# Side-chain replacements in an antibody against a succinyltransferase

A helical valine on the target, ringed by aromatic side chains from the starting antibody, marks this binding site. The target is 2,3,4,5-tetrahydropyridine-2,6-dicarboxylate N-succinyltransferase from Pseudomonadota. The binder is an Fv whose heavy chain (HC) and light chain (LC) are each numbered sequentially.

Target: MQQLQNVIESAFERRADITPANVDTVTREAVNQVISLLDSGALRVAEKVDGQWVTHQWLKKAVLLSFRINDNQVIDGAESRYFDKVPMKFADYDEARFQKEGFRVVPPAAVRQGAYIARNTVSDAVLCEHRRLR

Starting design: VH: QLQLQESGPGLVKPSETLTLTCTVSGGSISDPYSFWVWIRQPPGKGLEWIGHIFVFGSANYNPSLKSRVTVSVDTSKNQFSLKLNSVAATDTALYYCARAREVSGNLMIGIWGQGTLVTVSS VL: QSALTQPASVSGSPGQSITISCTGTSSNIGGPGGASWYQQHPGKAPELMIYKVSERPSGVSDRFSGSKSGNTASLTISGLQAEDEADYYCSSRDNNRNLVFGGGTKLTVL

Predicted complex (target, then binder):
Amino acid sequence: MQQLQNVIESAFERRADITPANVDTVTREAVNQVISLLDSGALRVAEKVDGQWVTHQWLKKAVLLSFRINDNQVIDGAESRYFDKVPMKFADYDEARFQKEGFRVVPPAAVRQGAYIARNTVSDAVLCEHRRLR
Amino acid sequence: QLQLQESGPGLVKPSETLTLTCTVSGGSISDPYSFWVWIRQPPGKGLEWIGHIFVFGSANYNPSLKSRVTVSVDTSKNQFSLKLNSVAATDTALYYCARAREVSGNLMIGIWGQGTLVTVSS
Amino acid sequence: QSALTQPASVSGSPGQSITISCTGTSSNIGGPGGASWYQQHPGKAPELMIYKVSERPSGVSDRFSGSKSGNTASLTISGLQAEDEADYYCSSRDNNRNLVFGGGTKLTVL
């Protein structure tokens, strides 16, 4: 975890020079791992610690870096198409995985990779994304 | 100053598994910008990349060997290892471990071990 | 059959300049990382001579230079000396992040 943070912090300092075409392998993989951890809920950009809301700046930096290392792609949905840098969270889910995770996703909800959906929630015609603070 | 030392058997029987270990000294295997590389050189032939790994990534392997090869890291021992299954006479080679850095999309292999000869014979 | 093509051998006399070619594709040599070059004396491990097409590590003589044109990288050795007699390998990384080596070039100093 500390090594992920060190790579993210270093890359963020040089972010102006980072593009999808030129990003190094270590930076790309570190960002992808942070996004995966946010998507799973293992990490949160903001959380309560001792009754206080804490924002983890390095996780926010990783999210911002993810926009620099990816271009928009056409994403096919069942009922529409999207043009976004972030893939959809449930693109590879099957019925067993939805049952295990314990939430509903009601069409036409759009849920981006990195969003965390708690058990017993219902997502409907809304945009869900990995940042929860607005 | 970073140094690498290969260790393992010099002789392996056909169909068995070759395991080699590279010990890293003068630096940390956990350095996120280091790629830990295995390369081999059959007698009288050229260099062949086997595979490599870095701390945040899965290993990458030469497609011709991918079905038989595993590269792994042991951070507690500051070592990385090569496992090559089902060896044959054509796997006889001088095996090098190495440390590389990525520069502009290429791997710059600046530090090499001395190499260890592995012979596959009955 | 290497992904990168080098001549099997080259030769030159002391004091001359020689050039070793390494030809690949747009997915490896032709890409942003270009080529690296390694020198290997008999019985010794390879040593990095050139990286990032034309950069020299500390301690490598300025007699060694690299360049690239399209999908072909070149290693040039000026002022050829007896100790330059060795095998030379080019290397690149392709679009699948695979590391590739040329077949090697034996340099003979006459």

The valine is target V26, and its partners are HC Y33, F35, F54 and F56. Nearby lie the target's polar T25, acidic D24 and E29, and basic R28. All structures and binding effects here are computed, not measured. Each mutant is made from, and compared with, the best design so far, called the template.

## Mutant 1

In which direction does HC Y33M/LC R93H push binding?

Prediction: Sharply downward. HC Y33, in CDR-H1, rests against target V7 and V26, while LC R93, in CDR-L3, only grazes target T25. The mutant cannot be placed reliably on the target. Losing the ring is the likelier cause, but neither replacement is tested alone.

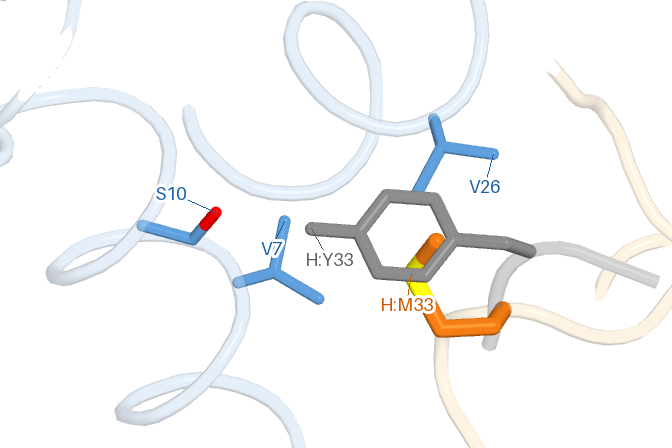
HC Y33M near target V7, S10 and V26, with the old side chain gray, the new one orange and target residues blue. Only one of the repeated predictions is pictured each time, with dashes for its possible hydrogen bonds; the text counts only contacts that most of the models share.

## Mutant 2

Would you call HC S30Q/Y33L a stronger or weaker binder?

Prediction: Much weaker. The template has a backbone hydrogen bond between HC S30 and target Q3, and the mutant has no dependable structure to compare. Leucine keeps HC position 33 hydrophobic but may not cover the target valines as a broad ring does.

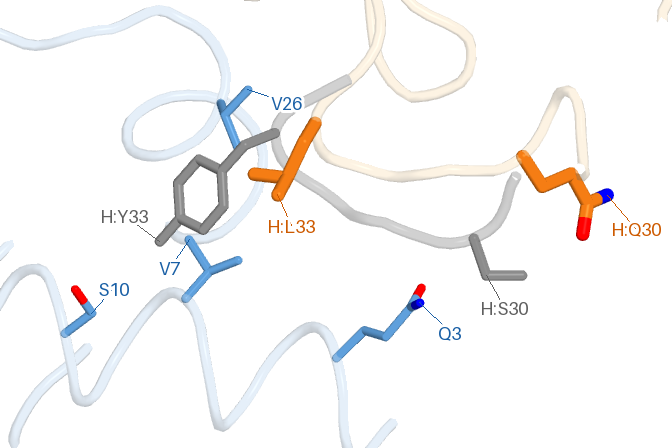
HC S30Q/Y33L with target Q3, V7, S10 and V26.

## Mutant 3

The budget covers only mutants that improve binding. Does HC F54L/M108L qualify?

Prediction: It qualifies; binding goes up. In CDR-H2, HC L54 keeps phenylalanine's contacts with target V26 and E29 but gives up T25. HC S58 gains packing and a hydrogen bond with target E29, and HC V55 meets target Q3. Meanwhile HC S30 loses its bond to Q3, and HC F56 leaves target Q3 and V7.

HC position 108, in CDR-H3, has no consistent target contact before or after. The smaller L54 may let CDR-H2 settle differently, though either replacement could contribute. Both enter the template.

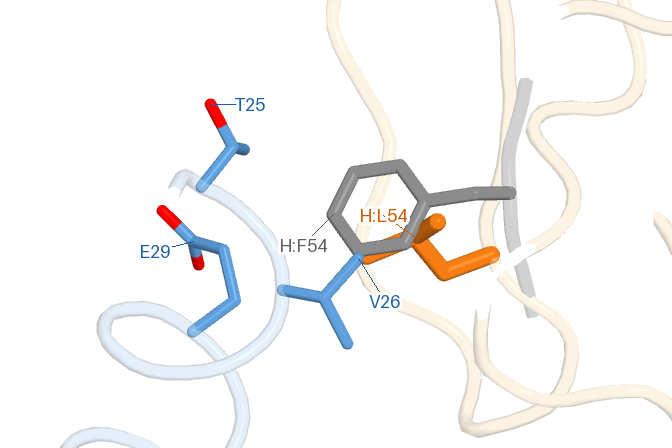
HC F54L with target T25, V26 and E29.

## Mutant 4

Does HC F35I/L54N reduce affinity for the target?

Prediction: Yes, greatly. HC F35 covers target T25 and V26, and HC L54 covers target V26 and E29. No trustworthy pose emerges, but removing a ring and introducing a polar amide plausibly strips the valine of hydrophobic cover.

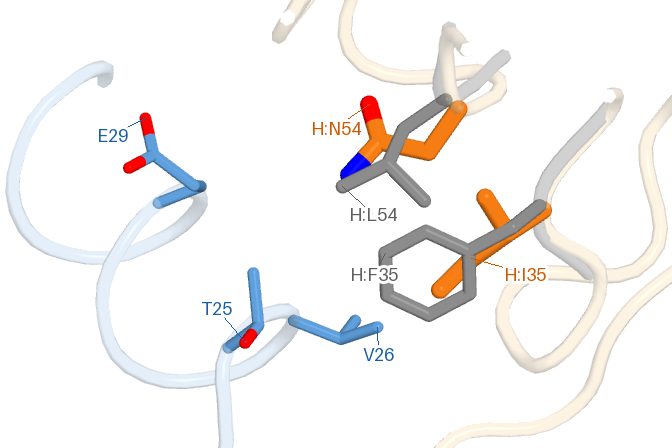
HC F35I/L54N laid onto the template's pose, with target T25, V26 and E29.

## Mutant 5

Does HC S58M/E102R improve recognition of the target?

Prediction: No, recognition worsens severely. HC E102, in CDR-H3, hydrogen-bonds to both the backbone and side chain of target T25, despite lying near the like-charged D24. Arginine would complement that charge but cannot accept hydrogen bonds as glutamate does, and methionine lacks the hydroxyl that HC S58 offers target E29. Either loss could matter, although the mutant's contacts are unresolved.

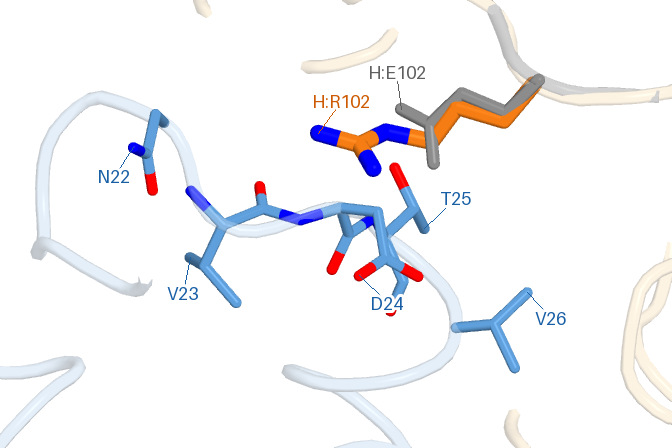
HC E102R laid onto the template's pose, with target N22, V23, D24, T25 and V26.

## Mutant 6

Is HC L54P/F56L worth making?

Prediction: Probably not; binding falls steeply. HC F56 spans target L4, V26, E29, A30 and Q33, with a backbone hydrogen bond to Q33. Leucine offers less surface, and proline may distort CDR-H2. Without a reliable model of the complex, both explanations are tentative.

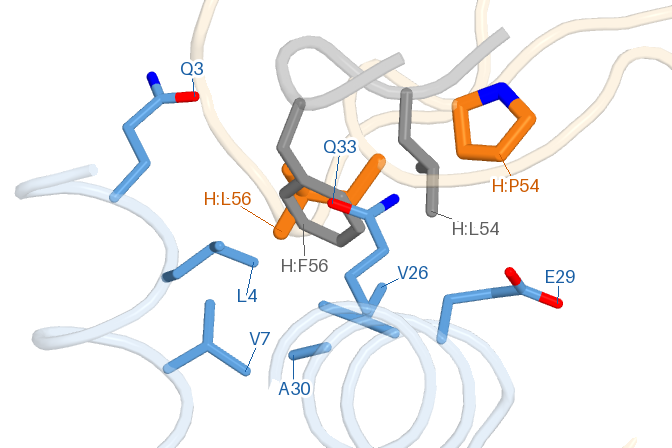
HC L54P/F56L with target Q3, L4, V7, V26, E29, A30 and Q33.

## Mutant 7

In which direction does HC S30T/Y33V push binding?

Prediction: Far downward. HC S30 now only brushes target Q3, whereas HC Y33 still lies against target V7 and V26. The mutant's placement is uncertain. Methionine, leucine and valine at HC position 33 all accompany large losses, suggesting that tyrosine matters, though each comes with another replacement.

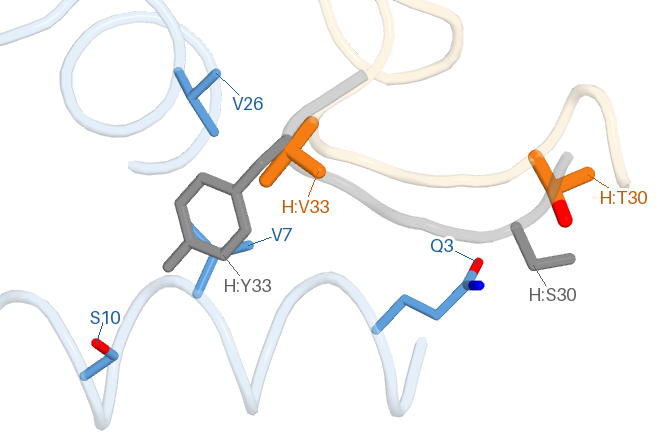
HC S30T/Y33V with target Q3, V7, S10 and V26.

## Mutant 8

Would HC V55S make a stronger or weaker binder?

Prediction: Stronger. Valine sits against target Q3, while serine hardly reaches it. HC F56 regains contact with Q3, and LC R97 loses a hydrogen bond to target T25. A small polar residue may suit the glutamine's surroundings and leave the neighboring ring more room, though these contacts do not fully explain the gain. HC S55 joins the template.

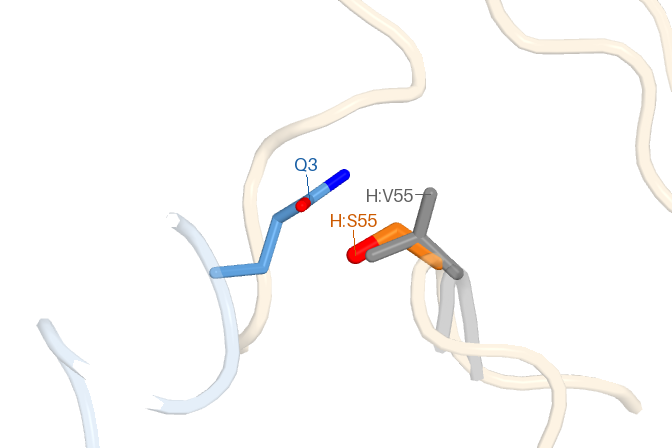
HC V55S with target Q3.

## Mutant 9

If only improved binders are funded, does HC S30T/P32L qualify?

Prediction: It doesn't; binding goes down. HC position 30 skims target Q3 as either residue. HC P32 contacts target V7, and leucine extends this to Q3 and N6, but HC F56 loses Q3. The added reach may not repay the loss of proline's rigidity.

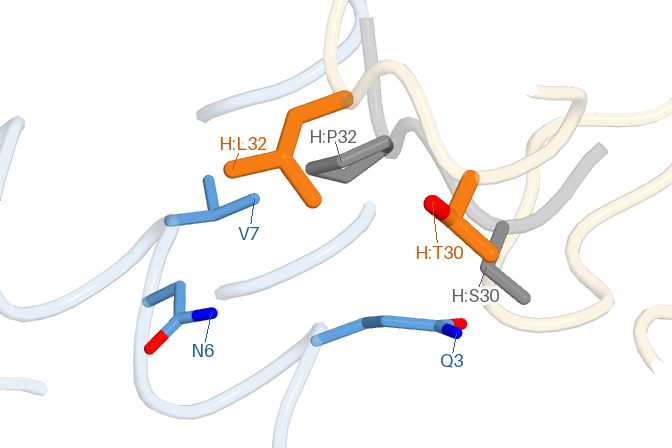
HC S30T/P32L with target Q3, N6 and V7.

## Mutant 10

Does HC S58Y/E102Y reduce affinity?

Prediction: Yes, by a wide margin. Bulky rings replace the hydrogen-bond partners of target E29 and T25, and no convincing bound arrangement results. Tyrosine can form hydrogen bonds, but its hydroxyl probably sits too far out to reproduce these.

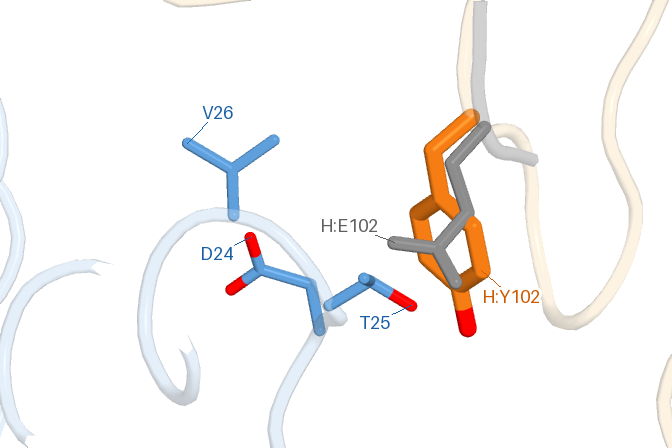
HC E102Y laid onto the template's pose, with target D24, T25 and V26.

## Mutant 11

Does HC L54H confer better recognition?

Prediction: No, recognition is far worse. Leucine lies against target V26 and E29, while histidine's contacts cannot be assigned. Since phenylalanine is also accommodated here, polarity seems a likelier problem than size, consistent with the asparagine in mutant 4.

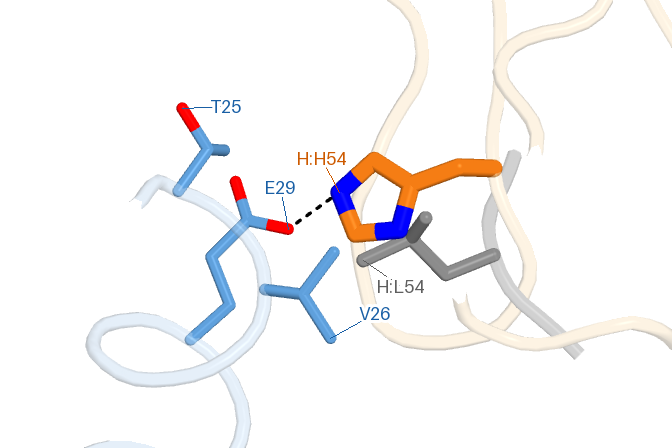
HC L54H with target T25, V26 and E29.

## Mutant 12

Is HC F35L worth a try?

Prediction: Probably not; a large drop is expected. Phenylalanine presses against target T25 and V26, but leucine only grazes V26. LC R97 gains contact with target R28, and HC E102 no longer sits close to the charge of target D24. Neither shift appears to make up for the missing ring.

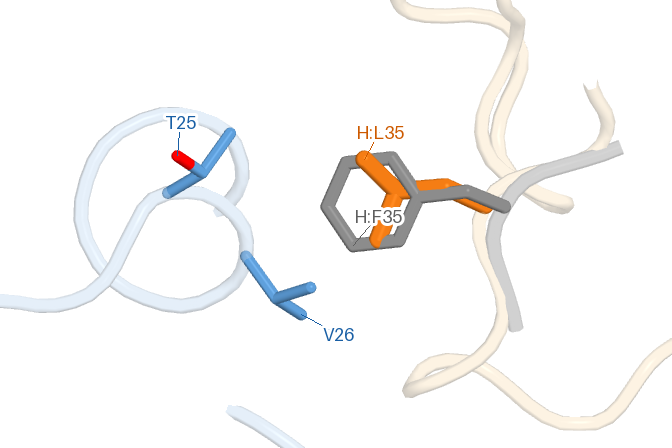
HC F35L with target T25 and V26.

## Mutant 13

Which way does HC S55H/F56W move binding?

Prediction: Steeply downward. HC H55 and P32 pick up contact with target Q3. Tryptophan touches target L4, E29, A30 and Q33, but loses phenylalanine's contacts with Q3 and V26 and the backbone bond to Q33. HC L54 also leaves V26, so the added bulk may pry CDR-H2 off the valine.

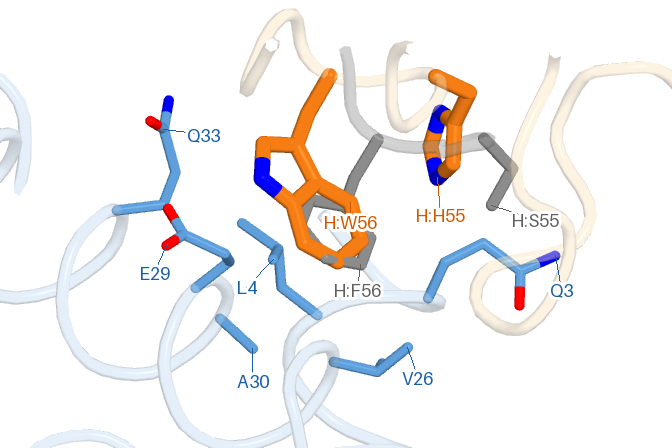
HC S55H/F56W with target Q3, L4, V26, E29, A30 and Q33.

## Mutant 14

Would you call HC E102H a stronger or weaker binder?

Prediction: Much weaker. Histidine removes the negative charge beside target D24, yet the mutant finds no well-defined pose. This lone replacement suggests that glutamate's hydrogen bonds to target T25 outweigh any repulsion, which also fits the arginine and tyrosine mutants.

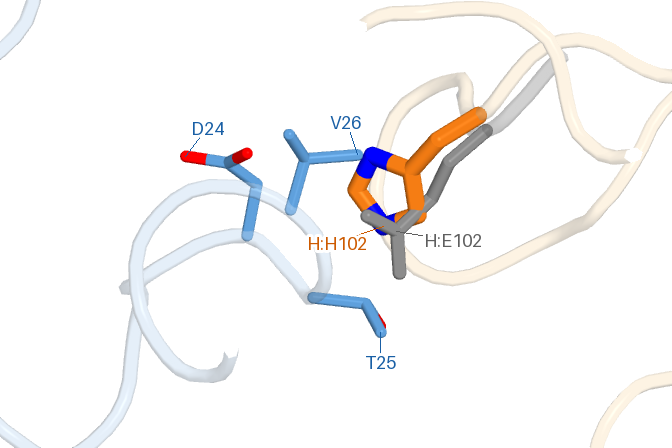
HC E102H laid onto the template's pose, with target D24, T25 and V26.

## Mutant 15

On a budget reserved for better binders, does HC F56L/E102A qualify?

Prediction: It doesn't; binding drops heavily. Alanine cannot supply glutamate's hydrogen bonds to target T25, and leucine probably underfills the patch around target L4, V26 and A30. The new contacts are unknown, and the two effects cannot be separated.

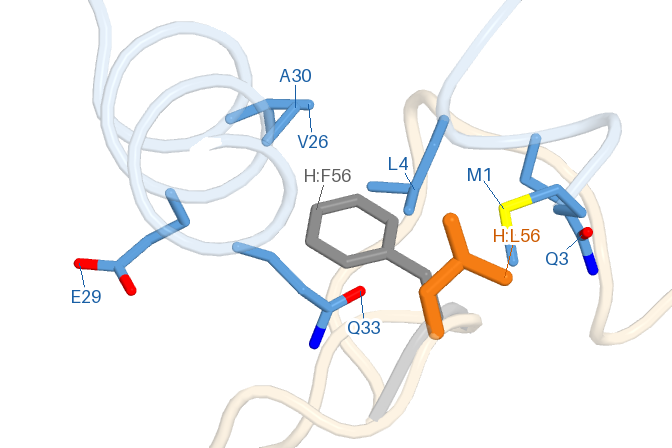
HC F56L laid onto the template's pose, with target M1, Q3, L4, V26, E29, A30 and Q33.

## Mutant 16

Does HC N60K/LC R97Y reduce affinity?

Prediction: No, it raises it. LC R97, in CDR-L3, forms a salt bridge with target E29 but sits near the positive target R28. Tyrosine gives up the bridge and instead lies against R28 and hydrogen-bonds to it, plausibly turning repulsion into attraction. HC position 60 makes no lasting target contact as either residue, but a contribution cannot be excluded. Both replacements enter the template.

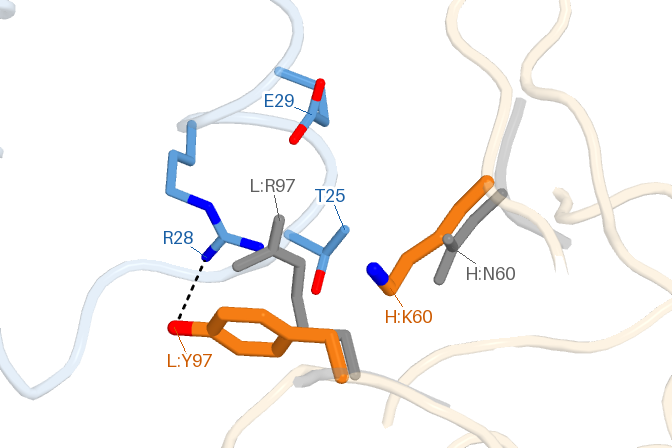
HC N60K/LC R97Y with target T25, R28 and E29.

## Mutant 17

Does HC F35L improve recognition on this updated template?

Prediction: No, recognition worsens. Firm contact with target T25 and V26 becomes marginal. HC H52 gains a hydrogen bond to target E29, while LC R93 approaches the like-charged target R28. As in mutant 12, leucine seems too small to stand in for the ring.

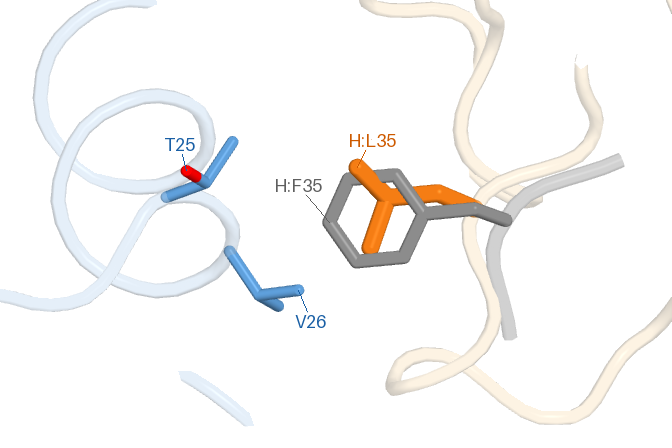
HC F35L beside target T25 and V26.

## What this target wants

The best design is mutant 16, carrying HC F54L/V55S/N60K/M108L and LC R97Y. It is predicted to bind far better than the start, with moderate confidence in the modelled interface.

Final design: VH: QLQLQESGPGLVKPSETLTLTCTVSGGSISDPYSFWVWIRQPPGKGLEWIGHILSFGSAKYNPSLKSRVTVSVDTSKNQFSLKLNSVAATDTALYYCARAREVSGNLLIGIWGQGTLVTVSS VL: QSALTQPASVSGSPGQSITISCTGTSSNIGGPGGASWYQQHPGKAPELMIYKVSERPSGVSDRFSGSKSGNTASLTISGLQAEDEADYYCSSRDNNYNLVFGGGTKLTVL

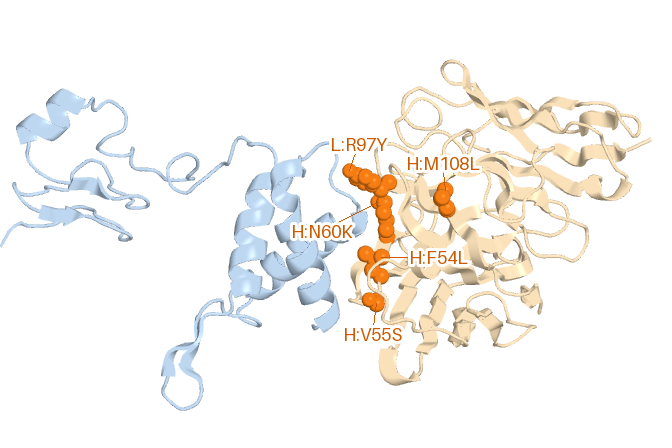
The final complex, with the target pale blue, the binder pale orange and side chains that differ from the start as orange spheres.

The predictions favor hydrophobic cover around target V26: aromatic rings at HC Y33, F35 and F56, and leucine at HC position 54. Single replacements support F35 and L54, while the evidence for Y33 and F56 comes from pairs. At the edge, they favor a small serine at HC position 55 and, less certainly, HC P32 against target V7.

Among polar contacts, they favor the HC E102 carboxylate at target T25, the HC S58 hydroxyl at target E29 and a neutral LC Y97 beside target R28. LC R93 also hydrogen-bonds to T25 in the final model.

They argue against trading the rings for aliphatic side chains, making HC position 54 polar, enlarging HC positions 55 and 56 together, or replacing HC E102 merely because target D24 shares its charge.